# Editing a minibinder against a WbuC family cupin

The target is a cupin fold metalloprotein of the WbuC family from Pelagibacter ubique.

Target sequence: MLLKNYKKIQNLKNLVFYPKKKNDFVEVNLELLKCIKIAAKVNRQNVFLCMHNSPKDKFHNMIIFLWKGTHYTMHKHKKKEEIINIITGKKRINIHNLNGRLIKKVILDAKNNPIIRINKNKFHSVEVLSKFVIYHEIKQGPFNSKNK

Starting minibinder: MIKFTVEVPEESKDDVDYEKIKTIEEDFALVRFTFKSDKKVSVTITLDNGDVAELELTKNGSVKAKISDDLDEEVYLYEGNVYVDVSKKDED

This is the structural model for those sequences.
């Protein structure tokens, strides 16, 4: 199956996958999405499937599966732009300036409002509103623990 | 929580084993089938409300499905097993 081309990173709270080999291209088709869904269901965990080859890549692409009840407050003192594309399900995003002031609340879903671009120097929190959500996240790299 | 039964014909019990999988929120009837042969097996998953999913499976997935109108089913191949997930259509 499609996950056979991915390696699972051990000892993490979430299921995290990276490609086994450096690839020039990665397709996200219905079979890969099915594999992500079943991995999340069988293991009862959120799933982060990285399409990029390493945290050091300049351009990060992930397919993310989150269960309802997942609430992330993402502290981003980051100079990084993000794009989120909902594939299935529904989530709320609360977007703040770095000083903590709320500037936007938005519900994203695949049918009516699937895509948001968030400029650099914002942070946001996430709430999953459906039973689960699957989305594509694009973010600038490289990963830097100070900028999370 | 969804309660359900799985029926595998007696003549097929040497061709496949199954296990009900406990899920988060238990909104899904999830069953893992481990095939011991290449034969096609007919299985029936019945929910406690009487809704039914009838599937013909091989080790490579679903060949045929007949399900109640208010259900969705998906068949997954994962780590050498066939998983069947039956849920109510999300209408609320």
């Amino acid at each position: 199956m499609l996950l056979k081309n991915y390696k699972k990173i051990q000892n993490l709270k979430n299921l995290v996958f990276y490609p086994k080999k450096k690839n020039d291209f990665v397709e996200v088709n219905l079979e890969l999405l099915k594999c992500i869904k079943i991995a999340a269901k069988v293991n009862r965990q959120n799933v982060f499937l990285c399409m990029h080859n390493s945290p050091k890549d300049k351009f990060h692409n992930m397919i993310i599966f989150l269960w309802k009840g997942t609430h992330y407050t993402m502290h981003k003192h980051k100079k990084k732009e993000e794009i989120i594309n909902i594939i299935t399900g529904k989530k709320r995003i609360n977007i703040h300036n770095l000083n903590g002031r709320l500037i936007k609340k938005v519900i994203l879903d695949a049918k009516n409002n699937p895509i948001i671009r968030i400029n650099k120097n914002k942070f946001h929190s996430v709430e999953v509103l459906s039973k689960f959500v699957i989305y594509h996240e694009i973010k600038q790299g490289p990963f830097n623990s100070k900028n999370k | 929580m969804i309660k359900f039964t799985v029926e595998v014909p007696e003549e097929s019990k040497d061709d496949v084993d199954y296990e009900k999988i406990k899920t988060i929120e238990e909104d899904f009837a999830l069953v893992r089938f481990t095939f011991k042969s290449d034969k096609k097996v007919s299985v029936t998953i019945t929910l406690d409300n009487g809704d039914v999913a009838e599937l013909e499976l091989t080790k490579n997935g679903s060949v045929k499905a007949k399900i109640s109108d208010d259900l969705d089913e998906e068949v997954y191949l994962y780590e050498g097993n066939v998983y069947v997930d039956v849920s109510k259509k999300d209408e609320d």

Every structure here is a computer model, and each edit's effect on binding is calculated, not measured.

## Round 1: E26D

This edit shortens Glu26, a binder loop residue with no lasting contact with the target. It is predicted to be tolerated, with no clear gain, so the starting design remains the running best. Asp26 also stays clear of the target, while binder Glu74 picks up packing against target Lys34. Keeping the same charge at an unengaged position probably changes little.

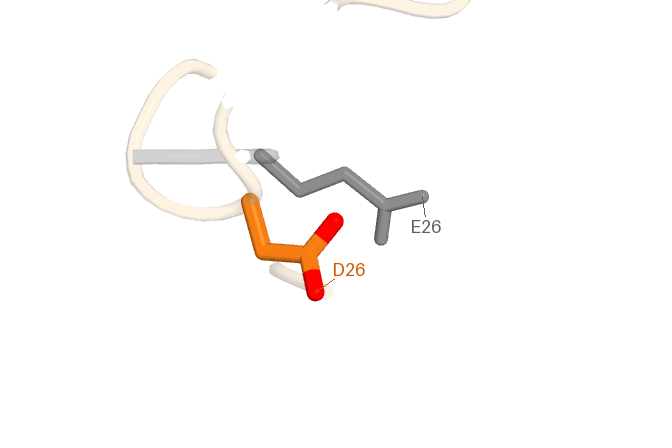
E26D, with no target residue near enough to draw; close-ups show old side chains in gray, new ones in orange and target residues in blue. Each close-up shows one of several predicted models, with close polar atoms joined by dashes; the text goes by what most predictions agree on, which may be fewer bonds.

## Round 2: F28V/Y76E

Binder Phe28, in a loop, rests against target Lys41 and Phe132. Binder Tyr76, on strand 7, lies against Lys34, Lys37 and Ile38 of a target helix and hydrogen-bonds to Lys41.

The pair comes out behind in the prediction, with no reliable docking position. Glutamate might seem a match for those lysines, but it probably cannot replace a ring covering their hydrocarbon stems and Ile38. This round cannot separate that loss from the loss of Phe28.

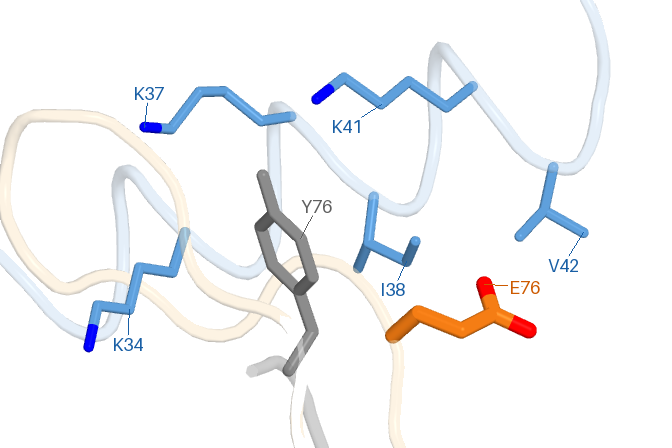
Y76E near target Lys34, Lys37, Ile38, Lys41 and Val42, with the variant overlaid on the earlier pose.

## Round 3: L77Y

Leu77, on binder strand 7, only grazes target Met1 and Cys35. Tyrosine here is predicted to be damaging, and the placement of the binder becomes uncertain. Side chains alternate sides along a strand, so position 77 probably faces the binder's interior, where a larger ring may not fit.

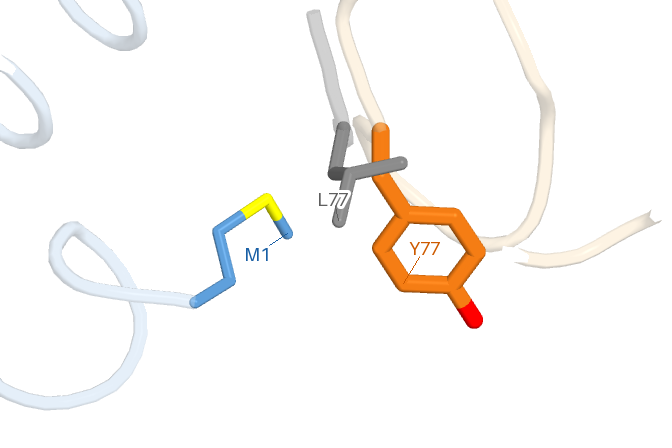
L77Y beside target Met1.

## Round 4: D72K

This edit reverses the charge of binder Asp72, a strand 7 residue without a persistent target contact. The prediction is essentially unchanged, and the edit is not kept. Lys72 finds no partner either, which suggests that charge matters little this far from the target.

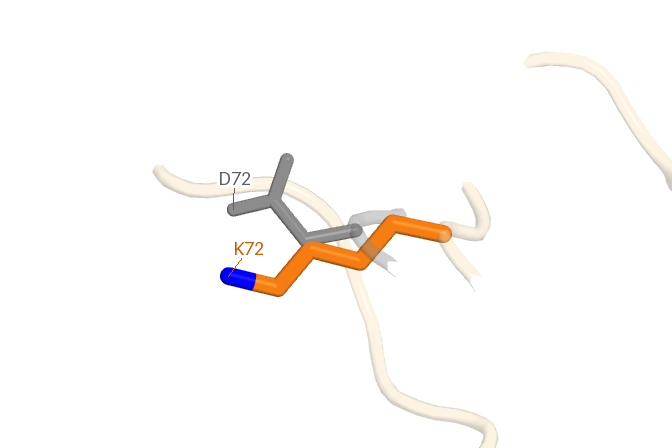
D72K, with no target residue within drawing range.

## Round 5: L77F

Binder Leu77, with its faint contact to target Met1 and Cys35, now becomes phenylalanine. The variant falls behind in the prediction and has no dependable binding arrangement. Since both aromatic replacements fare poorly, ring size or shape is a likelier cause than tyrosine's hydroxyl.

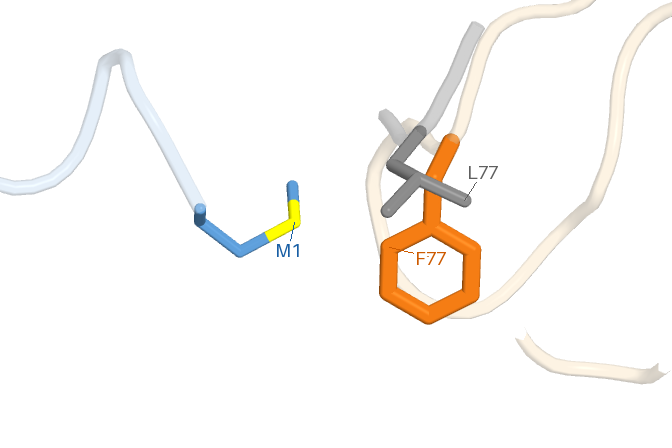
L77F next to target Met1.

## Round 6: Y76W/Y78F

Binder Tyr76 covers target Lys34, Lys37 and Ile38 and bonds to Lys41. Further along strand 7, Tyr78 sits against target Ile38, Ala39 and Val42 and hydrogen-bonds to Asn43.

Together the edits are predicted to be damaging, leaving the complex poorly defined. Both positions stay aromatic, so that property alone seems insufficient. Tryptophan's bulk, the missing hydroxyls or both could be responsible.

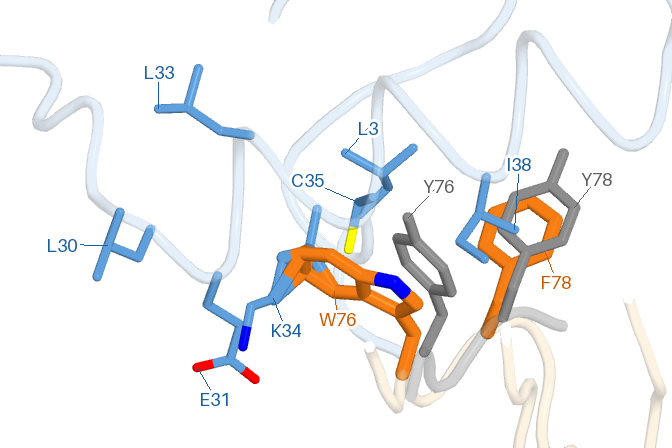
Y76W/Y78F with target Leu3, Leu30, Glu31, Leu33, Lys34, Cys35 and Ile38.

## Round 7: K22L

Binder Lys22 lies in a loop and just brushes target Arg44. Leucine comes out behind in the prediction, with no trustworthy model of the complex. So light a contact does not explain the result, though a hydrophobic side chain may suit an exposed loop poorly.

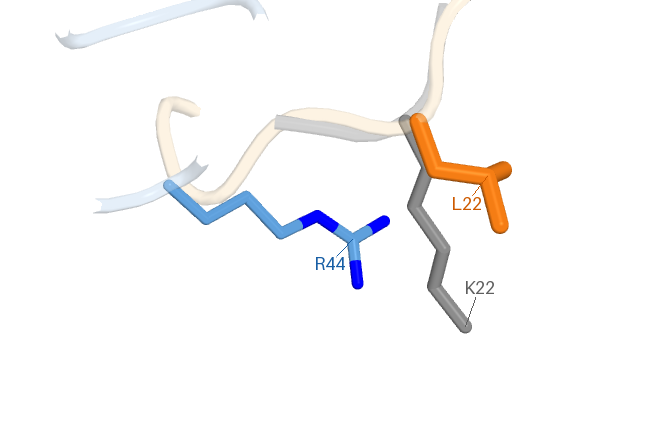
K22L near target Arg44.

## Round 8: Y78E/D85L

Binder Tyr78 contacts target Ile38, Ala39, Val42 and Asn43, while Asp85, on strand 8, forms a salt bridge with target Lys41. The combination is predicted to damage binding, and no convincing placement emerges. It puts a charge against a largely nonpolar patch and removes a charge that paired with lysine. Either mismatch could account for the result.

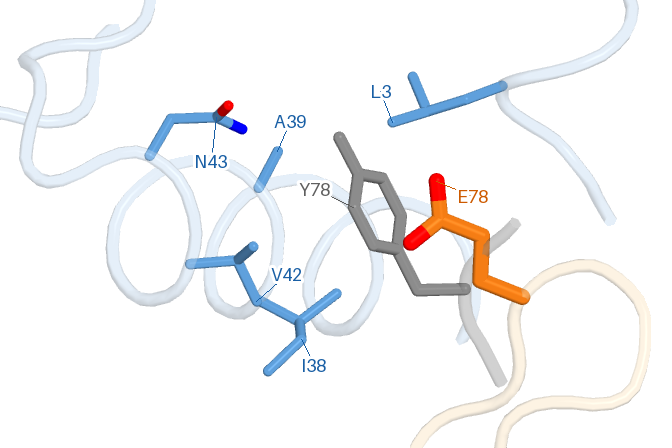
Y78E superimposed on the earlier pose, with target Leu3, Ile38, Ala39, Val42 and Asn43.

## Round 9: Y76F/Y83L

These edits remove the hydroxyl of binder Tyr76, which lies along target Lys34, Lys37 and Ile38 and bonds to Lys41, and the ring of Tyr83, which rests on target Ile38 and Val42 from strand 8.

The prediction puts this variant behind, without a settled binding position. Leucine may cover the nonpolar patch less fully than a flat ring, but the lost hydroxyl could matter too.

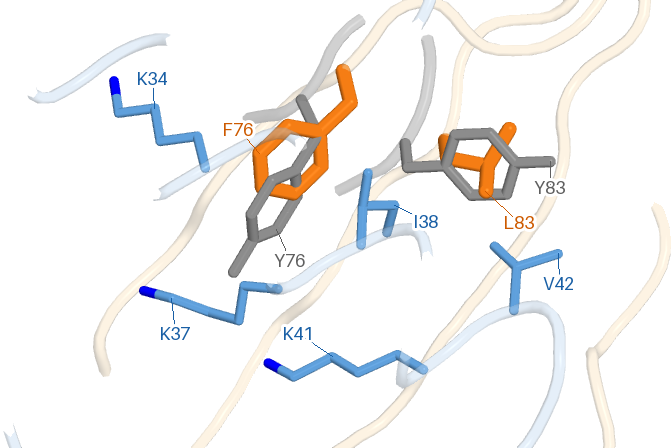
Y76F/Y83L with target Lys34, Lys37, Ile38, Lys41 and Val42.

## Round 10: V75Q

Val75, on binder strand 7, makes only marginal contact with target Lys34. Glutamine is predicted to be damaging, and the docking becomes unreliable. Valine's branched, nonpolar side chain suits strands, so it may help hold its interface neighbors in place.

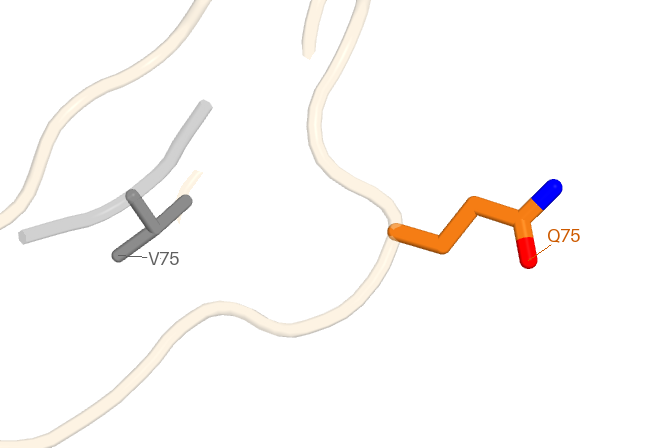
V75Q overlaid on the earlier pose, with no target residue close enough to show.

## Round 11: E74D/Y76E

On binder strand 7, Glu74 forms a salt bridge with target Lys37, and Tyr76 contacts Lys34, Lys37, Ile38 and Lys41. The double edit comes out behind in the prediction, with no well-defined complex. Aspartate may fall short of Lys37, and the ring at 76 is gone. Y76E is shared with round 2, which casts suspicion on it without isolating it.

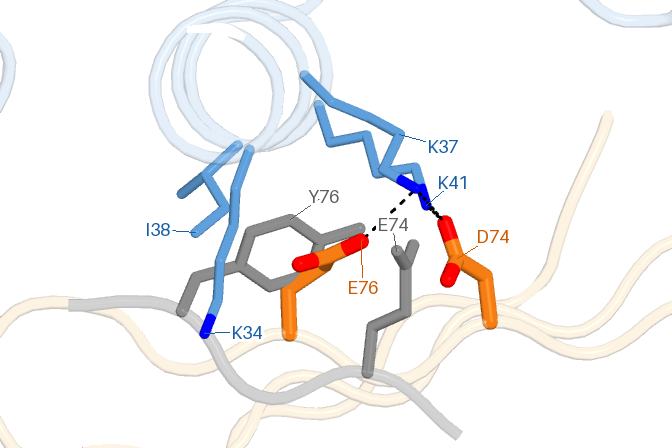
E74D/Y76E near target Lys34, Lys37, Ile38 and Lys41.

## Round 12: I21V

Binder Ile21, a loop residue with no sustained target contact, is trimmed by a methyl group. The edit is predicted to be advantageous, and this variant becomes the running best.

Val21 does not engage the target either. Elsewhere, binder Tyr78 gains packing against target Leu2, and Tyr76 loses its hydrogen bond to Lys41, so that bond appears dispensable. The contacts offer no clear explanation for the gain, which may reflect a small shift in the loop.

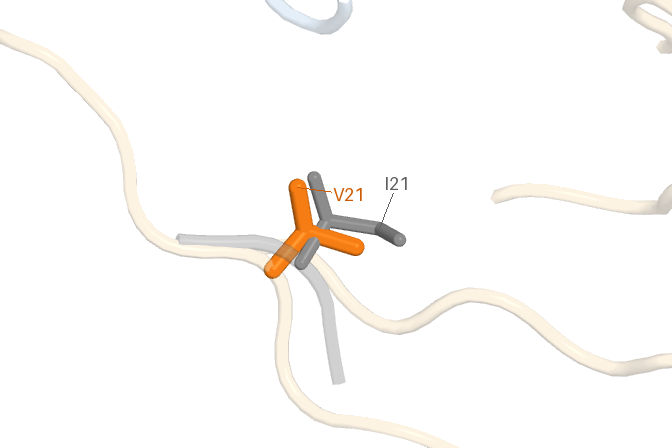
I21V, with no target residue near enough to appear.

## Round 13: V75E

In the running best, binder Val75 hydrogen-bonds to target Lys34 through its backbone. Glutamate comes out behind in the prediction, and the binder's position is again unresolved. A backbone bond needs no particular side chain, but it does need a well-placed strand. As with glutamine, a longer polar residue may unsettle that strand.

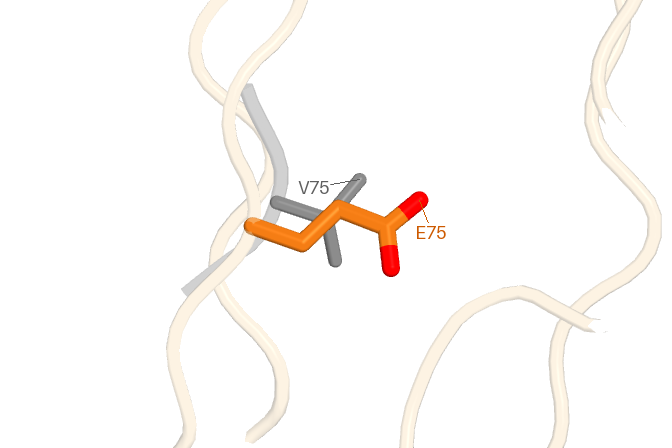
V75E, with no target residue close enough to draw.

## Round 14: D85E

Binder Asp85, the strand 8 salt-bridge partner of target Lys41, is lengthened by one carbon. The variant comes out far ahead in the prediction and becomes the running best, carrying I21V along.

Glu85 keeps the salt bridge and also packs against Lys41, which gains another salt bridge from binder Glu25. Binder Phe28 moves from Lys41 to target Lys131, Asp27 loses its packing on Lys131, and Glu74 now lies against target Lys34. The extra reach probably lets Glu85 meet both the charged tip and the stem of Lys41 while the nearby loop resettles.

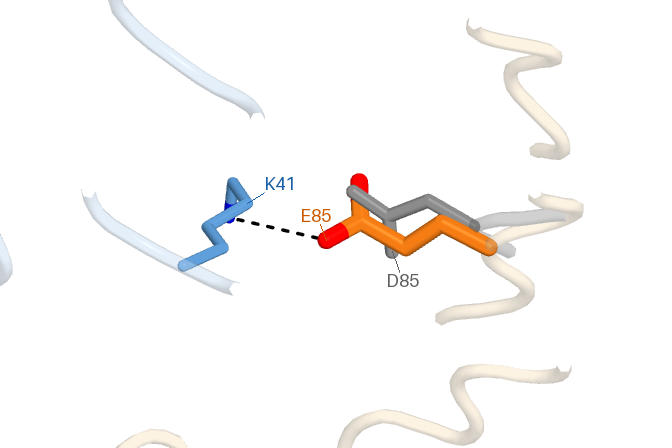
D85E beside target Lys41.

## Round 15: Y78F

This edit removes only the hydroxyl from binder Tyr78, which packs against target Ile38, Ala39 and Val42 and hydrogen-bonds to Asn43. It is predicted to be severely damaging and is dropped.

Phe78 retains Ile38 and Ala39 but loses Val42 and Asn43. Binder Tyr76 regains its bond to target Lys41, while the Glu25 bridge to Lys41 and the Phe28 contact with Lys131 disappear. The hydroxyl probably anchors the ring and helps position the whole binder. Its removal may also have contributed in rounds 6 and 8.

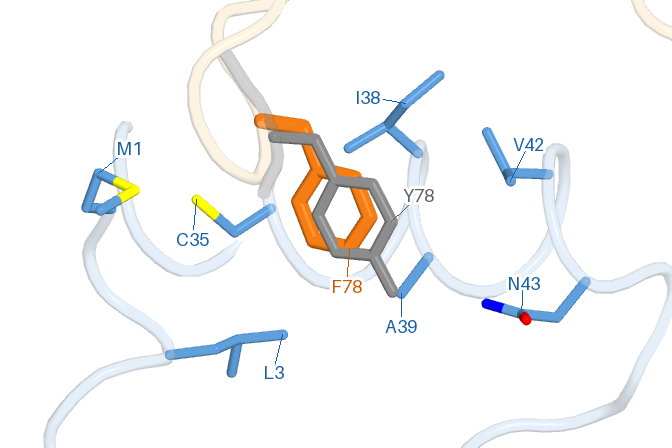
Y78F with target Met1, Leu3, Cys35, Ile38, Ala39, Val42 and Asn43.

## Round 16: I24L/F28V

In the binder loop, Ile24 nestles against target Arg44 and Trp67, and Phe28 now leans on target Lys131. The pair comes out ahead in the prediction and is kept.

Leu24 holds the same partners, while Val28 has no regular target contact. Leucine's different branching may fit Trp67 better, but neither edit can be credited alone. The ring at 28 appears unnecessary here, which points further toward Y76E in round 2, although the surrounding design has changed.

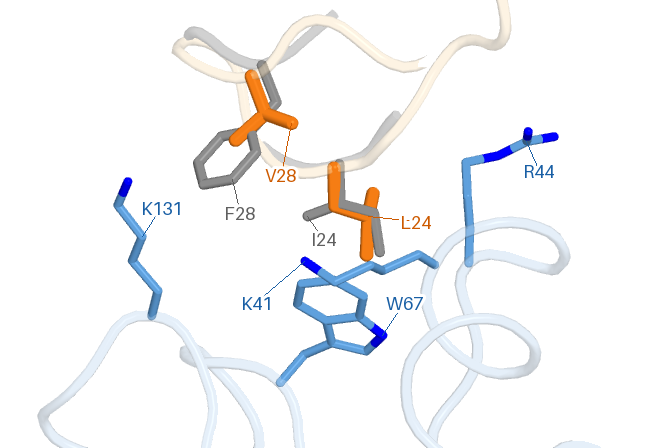
I24L/F28V with target Lys41, Arg44, Trp67 and Lys131.

## The final design

The overall best combines I21V/I24L/F28V/D85E. It comes out far ahead of the start in the prediction, and its interface is modelled with confidence.

Final sequence: MIKFTVEVPEESKDDVDYEKVKTLEEDVALVRFTFKSDKKVSVTITLDNGDVAELELTKNGSVKAKISDDLDEEVYLYEGNVYVEVSKKDED

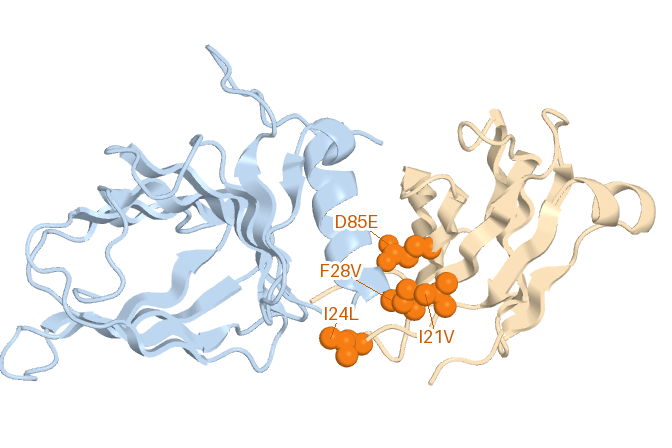
The final complex, with the target pale blue, the binder pale orange and the side chains that differ from the start as orange spheres.

## What this target wants from a binder

The predictions favor aromatic cover over the target's helical patch around Ile38 and Val42, supplied by binder Tyr76, Tyr78 and Tyr83. The evidence is clearest at 78, where tyrosine can both pack and hydrogen-bond to target Asn43. Positions 76 and 83 were changed only alongside other edits, so their needs are less certain.

Around that patch, the models favor acidic side chains that reach the target's lysines: binder Glu74 for Lys37, Glu25 and Glu85 for Lys41, and Asp27 for Lys131. At 85, glutamate is strongly preferred to aspartate. A branched hydrophobic residue at binder position 24 meets target Arg44 and Trp67, and the backbones of binder Lys22 and Val75 bond to Arg44 and Lys34.

The predictions argue against trading the interface tyrosines for acids, removing the hydroxyl at 78, or placing rings at 77, long polar residues at 75 or leucine at 22. Binder positions 26 and 72 tolerate the edits tried, but little contact does not make a position neutral: small changes such as valine at 21 can still shift predicted binding.